# Antibody Fv mutants against a Sulfurisphaera DUF4898 protein

The target was a DUF4898 domain-containing protein from Sulfurisphaera, possibly a single domain of it.

Target sequence: MVNVESIESSITELLKLYDCKDCHIVNFILIKDIYRFFKFVFDNESTKFIVILPSSNRELEKIIKDIGKNKVRVFYSIDLKENSFIICFCNK

Starting Fv, numbered sequentially along each chain: VH: QVQLQQSGAELVRPGTSVKMSCKAAGYTFTEYEIGWIKQRPGHGLEWIGDIDPDDDKTNYNEKFKVKATLTADTSSVTAYMQLSSLTSEDSAIYYCTRFQVGYFGYWGQGTLVTVSA VL: DIVMTQSPSSLAMSVGQKVTLSCKSSQSLVGSNFTGNYLAWYQQKPGQSPKMLVYFASRRVSGVPDRFIGSGSGTDFTLTISSVQAEDLADYFCQQGVQYPLTFGAGTKLELK

Predicted starting complex, target first:
């Protein structure tokens, strides 16, 4: 279980707005692992998603949006470590 | 439909080597890693390692790093595992799996290896 | 290495009964270097290869019946089968995907009573 209360209040409000539940922090080493992770999850789920990336690492948004298209929204947080992201499963 | 077809059972002697195959179908082979899992009665399931067919990068469980060698051939859409210096402890069912960042979503039917004197 | 401990080792049930399988990790699967509830459940019927039922502790794989309910976080995880069917008689394994080496529990055998 991810404690989203340690994240900026603006992010918490967005999670409420999109009715997002079941959030996970994922750490990664390689860009190829990120692609395969998102392909697996987006292919397996019919829900919408919010992905929160670290503000220090803005390179991944295009990859994530190319895979997820209209299923995913991407936001940024200064509180996340450079090699991690949060993924949430959303009703909206 | 994703399928992983493994080579047939092997009956081999101690001290020899065996090489088994895992032919993939129903997806783009280079998009997913192939993982290998050992199953023995009483020892459960053990992760041996995985291989990325796109660049041949491997990760090995340290326990199997000397025992197992993983390779992939994109032209034949097949992954391979070779086990060397076989002992009775290597007698097991070996599965190949389509591996994606810590999970094993699709499994082959298994290759039984029996090491007998 | 993260040790995954399953209980009970075996369980006998009648069709229609609710069953709860336990899986405990020796380290938290949340808040480590590779965090999240990176826990999967697998079903293995006799003579067959394992089949993934659940990932992220609670997300059912597409096509898995909704009687299979994964839950838990941190170190304590459960798989509940709300109304056991004859085809659910199998071995069940949990597996952590948080860090190498990837490790499995020893399994729980679900038998017909």
């Amino acid at each position: 279980m991810v404690n989203v209360e340690s994240i900026e209040s603006s992010i918490t409000e967005l999670l409420k707005l999109y009715d997002c539940k079941d959030c996970h922090i994922v750490n990664f080493i390689l860009i190829k692992d990120i692609y395969r992770f998102f392909k697996f999850v987006f292919d397996n789920e019919s829900t919408k998603f919010i992905v929160i990336l670290p503000s220090s690492n803005r390179e991944l948004e295009k990859i994530i949006k190319d895979i997820g298209k209209n299923k995913v929204r991407v936001f940024y947080s200064i509180d996340l470590k450079e090699n991690s992201f949060i993924i949430c499963f959303c009703n909206k | 439909q994703v399928q992983l077809q493994q080579s047939g059972a092997e009956l081999v002697r101690p001290g020899t080597s065996v090489k088994m195959s895992c032919k993939a179908a129903g997806y783009t082979f280079t998009e997913y890693e192939i993982g290998w899992i050992k199953q023995r009665p009483g020892h459960g399931l053990e992760w041996i390692g995985d291989i990325d067919p796109d660049d041949d990068k491997t990760n090995y469980n340290e326990k199997f790093k000397v025992k197992a060698t993983l390779t992939a051939d994109t032209s034949s859409v097949t992954a391979y595992m070779q086990l060397s210096s076989l002992t009775s402890e290597d007698s097991a069912i070996y599965y190949c799996t389509r591996f994606q960042v810590g999970y094993f979503g699709y499994w082959g039917q298994g290759t039984l290896v029996t090491v007998s004197a | 290495d993260i040790v995954m401990t399953q209980s009970p080792s075996s369980l006998a049930m009648s069709v229609g009964q609710k069953v709860t399988l336990s899986c405990k990790s020796s380290q938290s699967l949340v808040g480590s270097n590779f965090t999240g509830n990176y826990l999967a459940w697998y079903q293995q019927k006799p003579g067959q290869s394992p089949k993934m039922l659940v990932y992220f502790a609670s997300r059912r794989v597409s096509g898995v019946p909704d009687r299979f309910i994964g839950s838990g976080s941190g170190t304590d995880f459960t798989l509940t089968i709300s109304s056991v069917q004859a085809e659910d008689l199998a071995d069940y394994f949990c597996q952590q995907g948080v860090q190498y080496p990837l490790t499995f529990g020893a399994g729980t055998k679900l038998e017909l009573k």

All structures and binding effects described here came from computation rather than measurement.

## Light-chain Tyr38 to Phe

In the starting design, light-chain Tyr38 in CDR-L1 only grazed target Val26 and Phe37. With Phe there, the predicted interface was about as stable as before, so the starting design remained the current lead. Phe38 packed against Val26, but removing the hydroxyl apparently mattered little on its own.

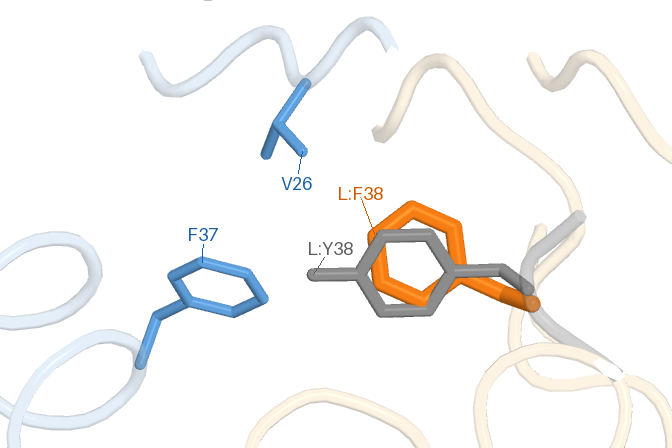
Light-chain Tyr38 to Phe near target Val26 and Phe37, with the old side chain gray, the new one orange and target residues blue. These views use one predicted model apiece and draw its polar contacts as dashes; only those that persist from model to model count as bonds in the text.

## Heavy-chain Tyr103 to Trp, light-chain Thr35 to Ser

Heavy-chain Tyr103 in CDR-H3 rested on target Phe40, while light-chain Thr35 in CDR-L1 brushed target Ile25. Our model estimated that the pair of mutations boosted binding, and this mutant became the current lead. Trp103 reached both Phe37 and Phe40 on the target helix, and Ser35 hydrogen-bonded to target Asn27. The larger ring plausibly covered more of the aromatic patch, though either mutation could have supplied the gain.

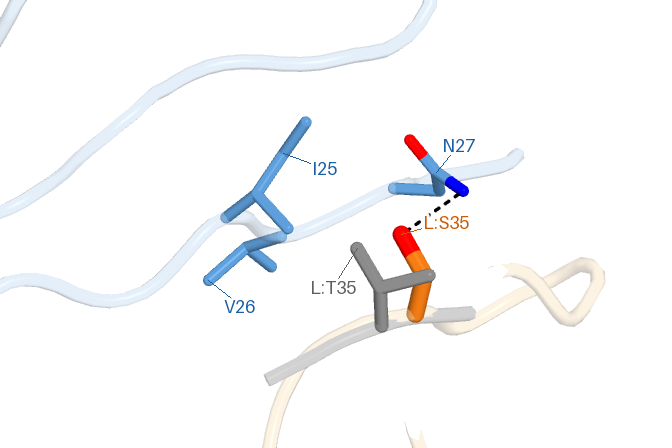
Light-chain Thr35 to Ser beside target Ile25, Val26 and Asn27.

## Light-chain Phe34 to Tyr

Light-chain Phe34 in CDR-L1 made only glancing contact with target Asn27. The bottom line on Tyr was essentially unaffected predicted binding, and it was not kept. Tyr34 was just as peripheral, its hydroxyl finding no steady target partner. Contacts appeared elsewhere, from heavy-chain Tyr32 to target Arg36 and from the light-chain Arg60 backbone to target Asn44, without evident benefit.

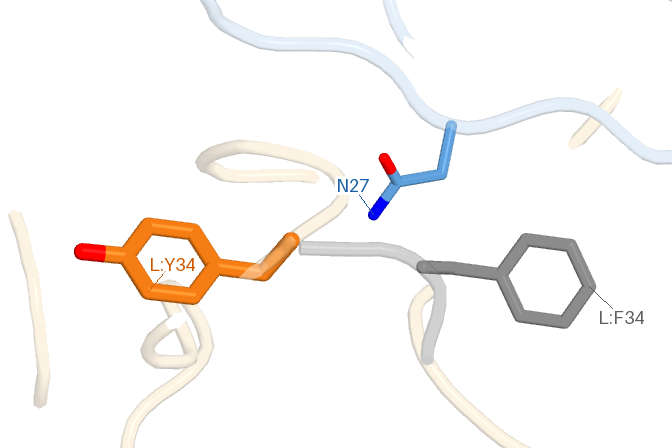
Light-chain Phe34 to Tyr near target Asn27, with the old binder laid onto the new pose.

## Heavy-chain Asp55 to Glu, light-chain Phe34 to Tyr

Heavy-chain Asp55 in CDR-H2 formed a salt bridge with target Lys32, and light-chain Phe34 skimmed target Asn27. The modelled interface after both mutations was less stable, so the current lead stood. Neither new residue held a steady contact, and light-chain Phe56 lost target Ile87. Since Tyr34 alone had been neutral, Glu55 was the likelier cause: the charge was the same, but the longer side chain may have misplaced it.

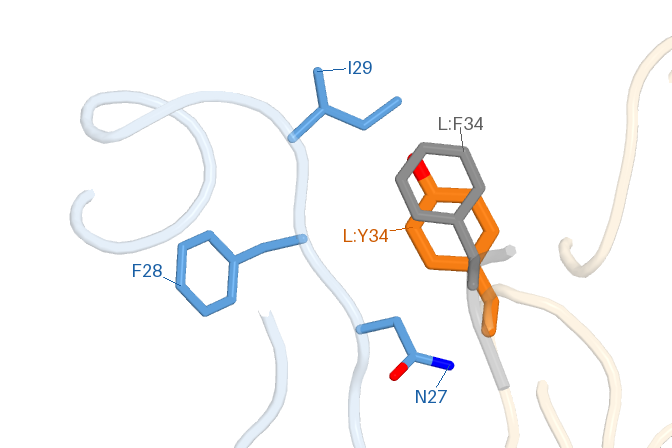
Light-chain Phe34 to Tyr with target Asn27, Phe28 and Ile29.

## Heavy-chain Glu31 to Gln, light-chain Phe56 to Gln

Heavy-chain Glu31 in CDR-H1 made a backbone hydrogen bond to target Arg36 and lay against Lys39. Light-chain Phe56 in CDR-L2 sat among target His24, Val26, Phe37, Ile87 and Phe89. Our model estimated that the mutations sharply diminished binding, and both were dropped. No reliable bound arrangement emerged. A polar amide in that largely hydrophobic pocket was a plausible cause, but removing the negative charge beside Lys39 could also have contributed.

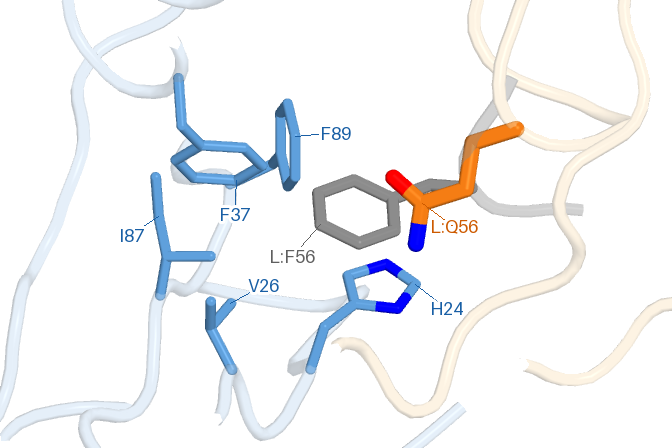
Light-chain Phe56 to Gln among target His24, Val26, Phe37, Ile87 and Phe89.

## Light-chain Phe56 to Leu

This mutant changed only light-chain Phe56, the ring in the pocket between the target's strands and helical Phe37. The bottom line was improved predicted binding, and it became the current lead. Leu56 touched less of the pocket, keeping His24 and Phe37. However, light-chain Tyr55 now packed against target Val41, and the light-chain Arg60 backbone bonded to target Asn44. A smaller, still hydrophobic side chain may have let the neighboring residues seat better.

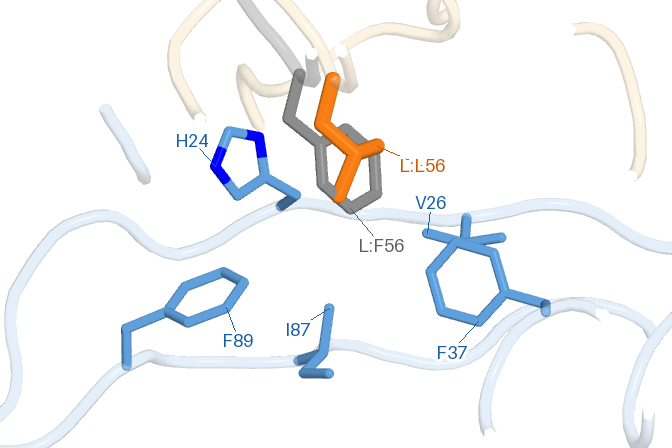
Light-chain Phe56 to Leu among target His24, Val26, Phe37, Ile87 and Phe89.

## Light-chain Arg59 to Lys

Light-chain Arg59 in CDR-L2 formed salt bridges with target Asp22 and Glu45 and leaned on Phe89. With Lys, the predicted interface was far less stable, so Arg stayed. Lys59 kept the Asp22 bridge and Phe89 contact but merely packed against Glu45. Heavy-chain Thr30 and Asp55 also lost their links to target Arg36 and Lys32. Arginine's broad guanidinium group could probably span both acids in a way that lysine's amine could not.

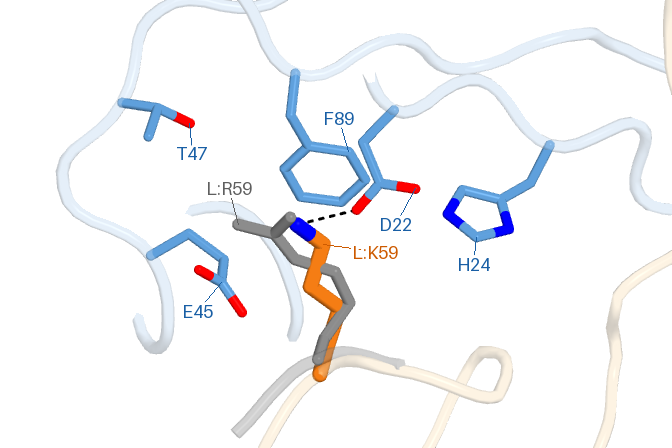
Light-chain Arg59 to Lys with target Asp22, His24, Glu45, Thr47 and Phe89.

## Light-chain Ser58 to Ala

Light-chain Ser58 in CDR-L2 hydrogen-bonded to Asp22 and His24 on a target strand. Our model estimated that Ala diminished binding, and the current lead was unchanged. Ala58 only brushed Asp22, suggesting that the lost hydroxyl's hydrogen bonds had been useful.

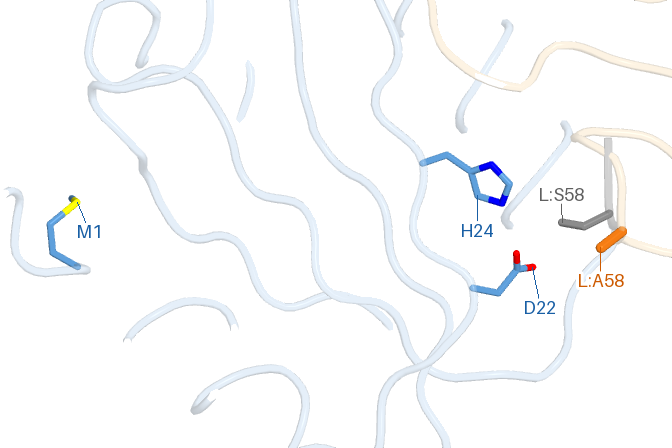
Light-chain Ser58 to Ala near target Met1, Asp22 and His24.

## Light-chain Ser35 to Glu

In the current lead, light-chain Ser35 hydrogen-bonded to the backbone of target Met1 and paired backbone to backbone with Ile25. The bottom line on Glu was poorer predicted binding, and it was discarded. Glu35 lay against target Ile25 and Asn27 without those bonds, and light-chain Tyr55 lost target Val41. A long, charged side chain may have hindered the loop's close approach to the strand.

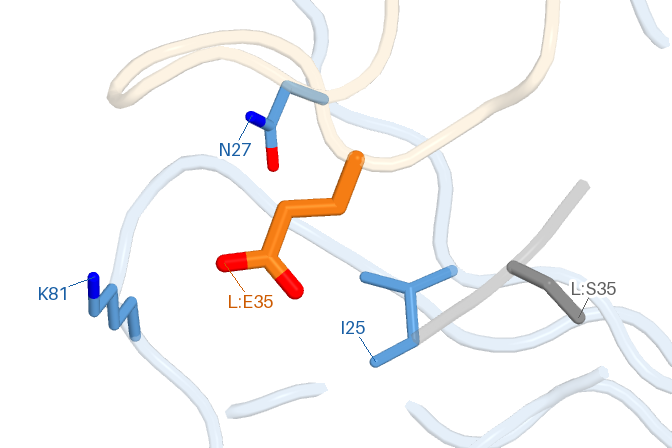
Light-chain Ser35 to Glu with target Ile25, Asn27 and Lys81, the old binder laid onto the new pose.

## Heavy-chain Glu31 to Pro; light-chain Tyr55 to Lys, Ala57 to Ser and Arg59 to Lys

Heavy-chain Glu31 bonded through its backbone to target Arg36. Light-chain Tyr55, a framework residue, packed against target Phe40, Val41 and Asn44 and hydrogen-bonded to Asn44 and Glu45. Light-chain Ala57 had no steady contact, while Arg59 bridged target Asp22 and Glu45. The modelled interface after these mutations was far less stable, and none was kept. The mutant could not be placed on the target with confidence. Lys59 had been damaging alone, and losing the Tyr55 ring may have compounded that, but the contributions could not be separated.

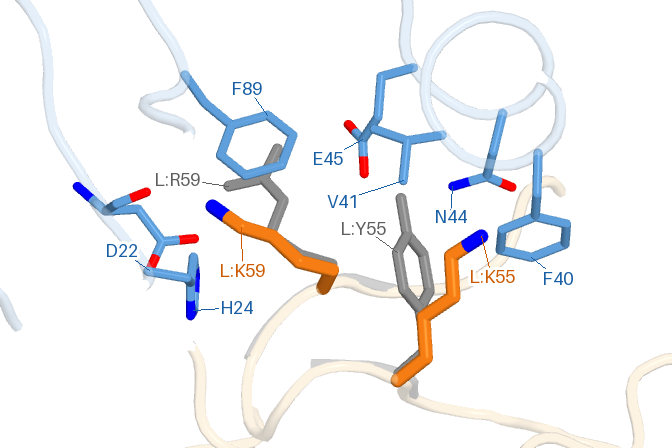
Light-chain Tyr55 to Lys and Arg59 to Lys with target Asp22, His24, Phe40, Val41, Asn44, Glu45 and Phe89, the mutant laid onto the earlier design's pose.

## Heavy-chain Glu31 to Asp; light-chain Tyr38 to Phe, Ser58 to Asn and Ser62 to Arg

Heavy-chain Glu31 made its backbone bond to target Arg36. On the light chain, Tyr38 packed against target Val26, Ser58 bonded to target Asp22 and His24, and Ser62 in CDR-L2 made a backbone bond to target Asn44. Our model estimated that the combination boosted binding, and this mutant became the current lead.

Asp31 and Asn58 preserved their predecessors' bonds, and Asp31 added a salt bridge to target Lys39. Phe38 packed against target Val26, Phe28 and Phe37. Arg62 retained the backbone bond and also reached the backbone of target Asp43 and Asn44, at the end of the helix, where exposed carbonyls generally suit a positive side chain. Adding contacts while conserving old ones plausibly explained the gain. No single mutation could be credited, and Phe38 had been neutral in the starting design.

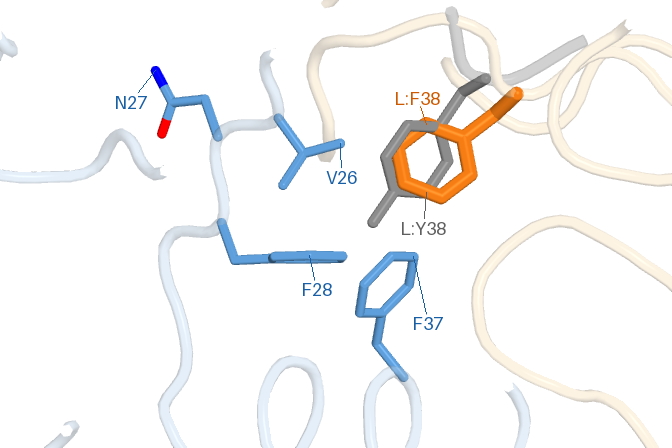
Light-chain Tyr38 to Phe with target Val26, Asn27, Phe28 and Phe37.

## Heavy-chain Asp31 to Trp and Asp52 to Trp; light-chain Asn58 to Thr and Arg59 to Phe

Heavy-chain Asp31 formed a salt bridge with target Lys39, and Asp52 in CDR-H2 did so with target Lys32 and Arg36. Light-chain Asn58 bonded to target Asp22 and His24, and Arg59 paired with target Asp22 and Glu45. The bottom line was much poorer predicted binding, so the current lead stood. No dependable complex was obtained. Replacing charged residues with bulky aromatics probably removed complementarity on both chains, though no individual mutation was isolated.

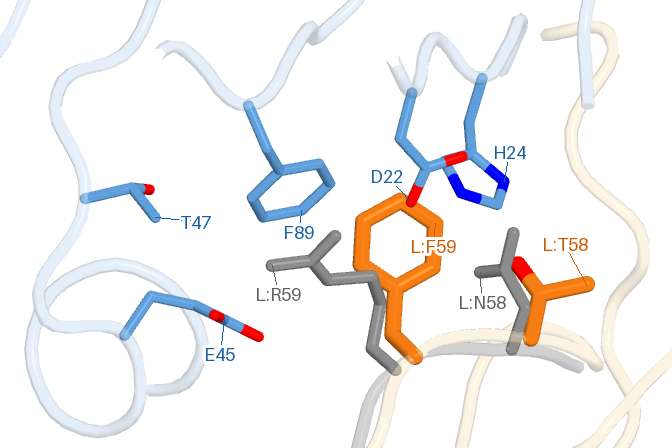
Light-chain Arg59 to Phe and Asn58 to Thr with target Asp22, His24, Glu45, Thr47 and Phe89, the mutant laid onto the earlier design's pose.

## Light-chain Gly31 to Ser

Light-chain Gly31 in CDR-L1 had no persistent contact with the target. With Ser, the predicted interface was about as stable as before, and Gly was retained. Ser31 likewise made no steady contact, consistent with a position outside the interface.

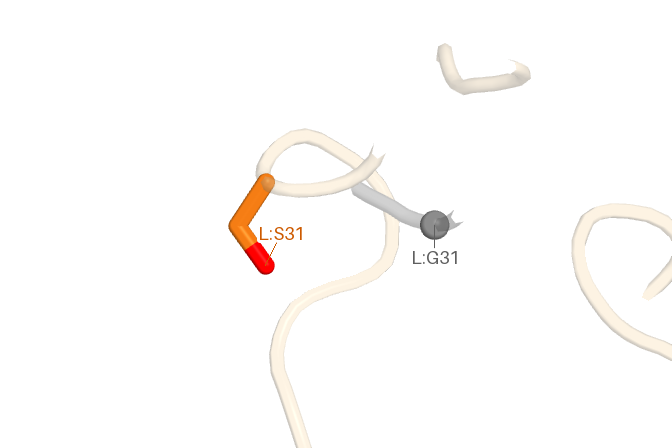
Light-chain Gly31 to Ser, with the old binder laid onto the new pose and no target residue close enough to draw.

## Light-chain Leu56 to Arg

In the current lead, light-chain Leu56 rested against target Phe37. Our model estimated that Arg greatly diminished binding, so Leu stayed. The mutant had no well-defined position on the target. Burying a long, charged side chain in the hydrophobic pocket was probably costly, in keeping with the earlier mutant containing Gln56.

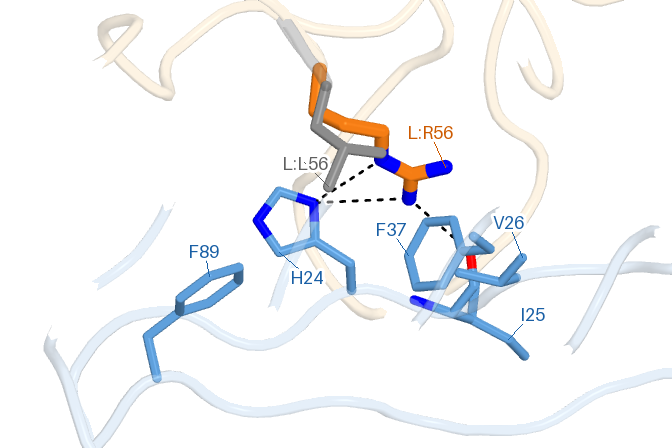
Light-chain Leu56 to Arg with target His24, Ile25, Val26, Phe37 and Phe89.

## Heavy-chain Tyr106 to Val, light-chain Leu56 to Ala

Heavy-chain Tyr106 in CDR-H3 had no steady target contact, while light-chain Leu56 touched target Phe37. The bottom line was poorer predicted binding, and neither mutation was kept. Neither new residue engaged the target steadily. Heavy-chain Asp31 traded its salt bridge with target Lys39 for contacts with target Tyr35. Heavy-chain Tyr32 gained a bond to the Lys39 backbone, and Val101 lost target Phe28 and Asp33. Ala56 may have underfilled the pocket, although Val106 could have altered CDR-H3 indirectly.

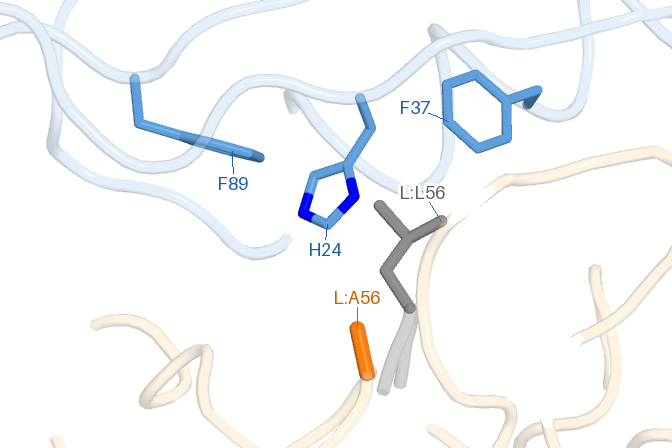
Light-chain Leu56 to Ala near target His24, Phe37 and Phe89.

## Light-chain Tyr55 to Leu

Light-chain Tyr55 packed against target Phe40 and Asn44 and hydrogen-bonded to Asn44 and Glu45. With Leu, the modelled interface was far less stable, so Tyr stayed. Leu55 kept only Phe40, and heavy-chain Asp31 lost its salt bridge to target Lys39. Hydrophobicity alone seemed insufficient at a site that used both tyrosine's ring and its hydroxyl.

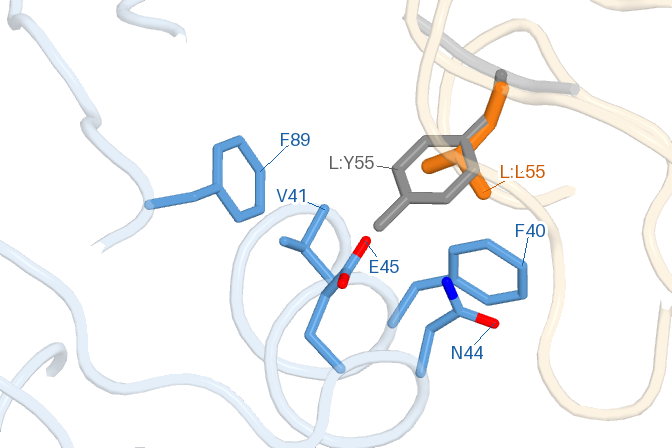
Light-chain Tyr55 to Leu with target Phe40, Val41, Asn44, Glu45 and Phe89.

## Heavy-chain Val101 to Ile; light-chain Ser32 to Asn, Ser35 to Asp and Gly36 to Leu

Heavy-chain Val101 in CDR-H3 packed against target Phe28, Asp33 and Arg36. In light-chain CDR-L1, Ser32 had no steady contact, Ser35 now paired backbone to backbone with target Asn27, and Gly36 grazed target Ile25. Our model estimated that the mutations sharply diminished binding, and the current lead stood.

Ile101 retained only Asp33, Asp35 shifted to target Met1 and Val2, and Asn32 and Leu36 made no steady contact. Light-chain Phe34 gained packing against Asn27, but light-chain Phe38 lost target Phe28, and heavy-chain Asp31 lost its bridge to target Lys39. Added bulk may have displaced both loops, though the responsible mutation remained unknown.

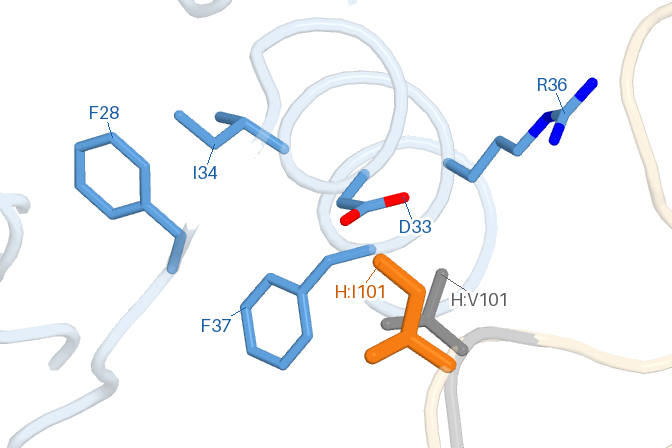
Heavy-chain Val101 to Ile with target Phe28, Asp33, Ile34, Arg36 and Phe37.

## The final design

The best design carried heavy-chain Glu31 to Asp and Tyr103 to Trp, with light-chain Thr35 to Ser, Tyr38 to Phe, Phe56 to Leu, Ser58 to Asn and Ser62 to Arg. It was predicted to bind far better than the starting design, with a confidently modelled interface.

Final sequence: VH: QVQLQQSGAELVRPGTSVKMSCKAAGYTFTDYEIGWIKQRPGHGLEWIGDIDPDDDKTNYNEKFKVKATLTADTSSVTAYMQLSSLTSEDSAIYYCTRFQVGWFGYWGQGTLVTVSA VL: DIVMTQSPSSLAMSVGQKVTLSCKSSQSLVGSNFSGNFLAWYQQKPGQSPKMLVYLANRRVRGVPDRFIGSGSGTDFTLTISSVQAEDLADYFCQQGVQYPLTFGAGTKLELK

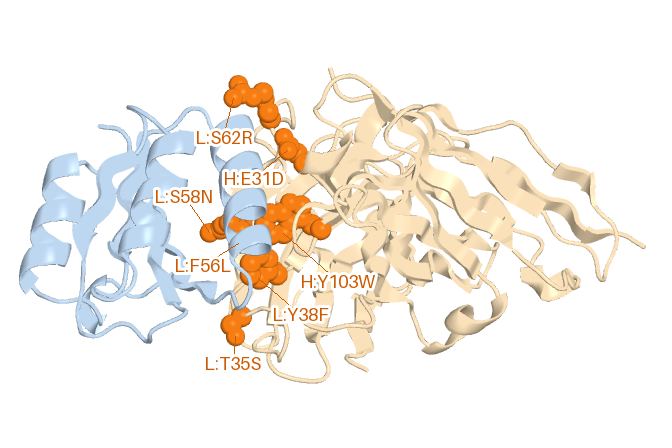
The whole final complex, with the target pale blue, the binder pale orange and side chains that differ from the start as orange spheres.

## What the predictions favored against this target

The predictions favored hydrophobic cover for target Phe37 and Phe40, supplied by heavy-chain Trp103 and light-chain Phe38, Tyr55 and Leu56, with heavy-chain Val101 alongside on target Phe28. Light-chain position 56 preferred a medium-sized hydrophobic residue. Leu outperformed Phe, Arg was strongly disfavored, and Gln and Ala appeared only in weaker double mutants.

Around this core, the predictions favored matched charges and hydrogen bonds. Aspartates at heavy-chain positions 31, 52 and 55 faced target Lys32, Arg36 and Lys39. On the light chain, Arg59 spanned target Asp22 and Glu45, Tyr55 bonded to target Asn44 and Glu45, and Arg62 met the end of the helix. Light-chain position 58 suited Ser or Asn bonding to target Asp22 and His24, while position 35 suited a small, neutral Ser.

The clearest substitutions to avoid were light-chain Arg59 to Lys, Tyr55 to Leu and Leu56 to Arg, followed by Ser58 to Ala, an acid at light-chain position 35 and probably Glu at heavy-chain position 55. The modest changes tried at peripheral light-chain positions 31 and 34 offered no predicted gain.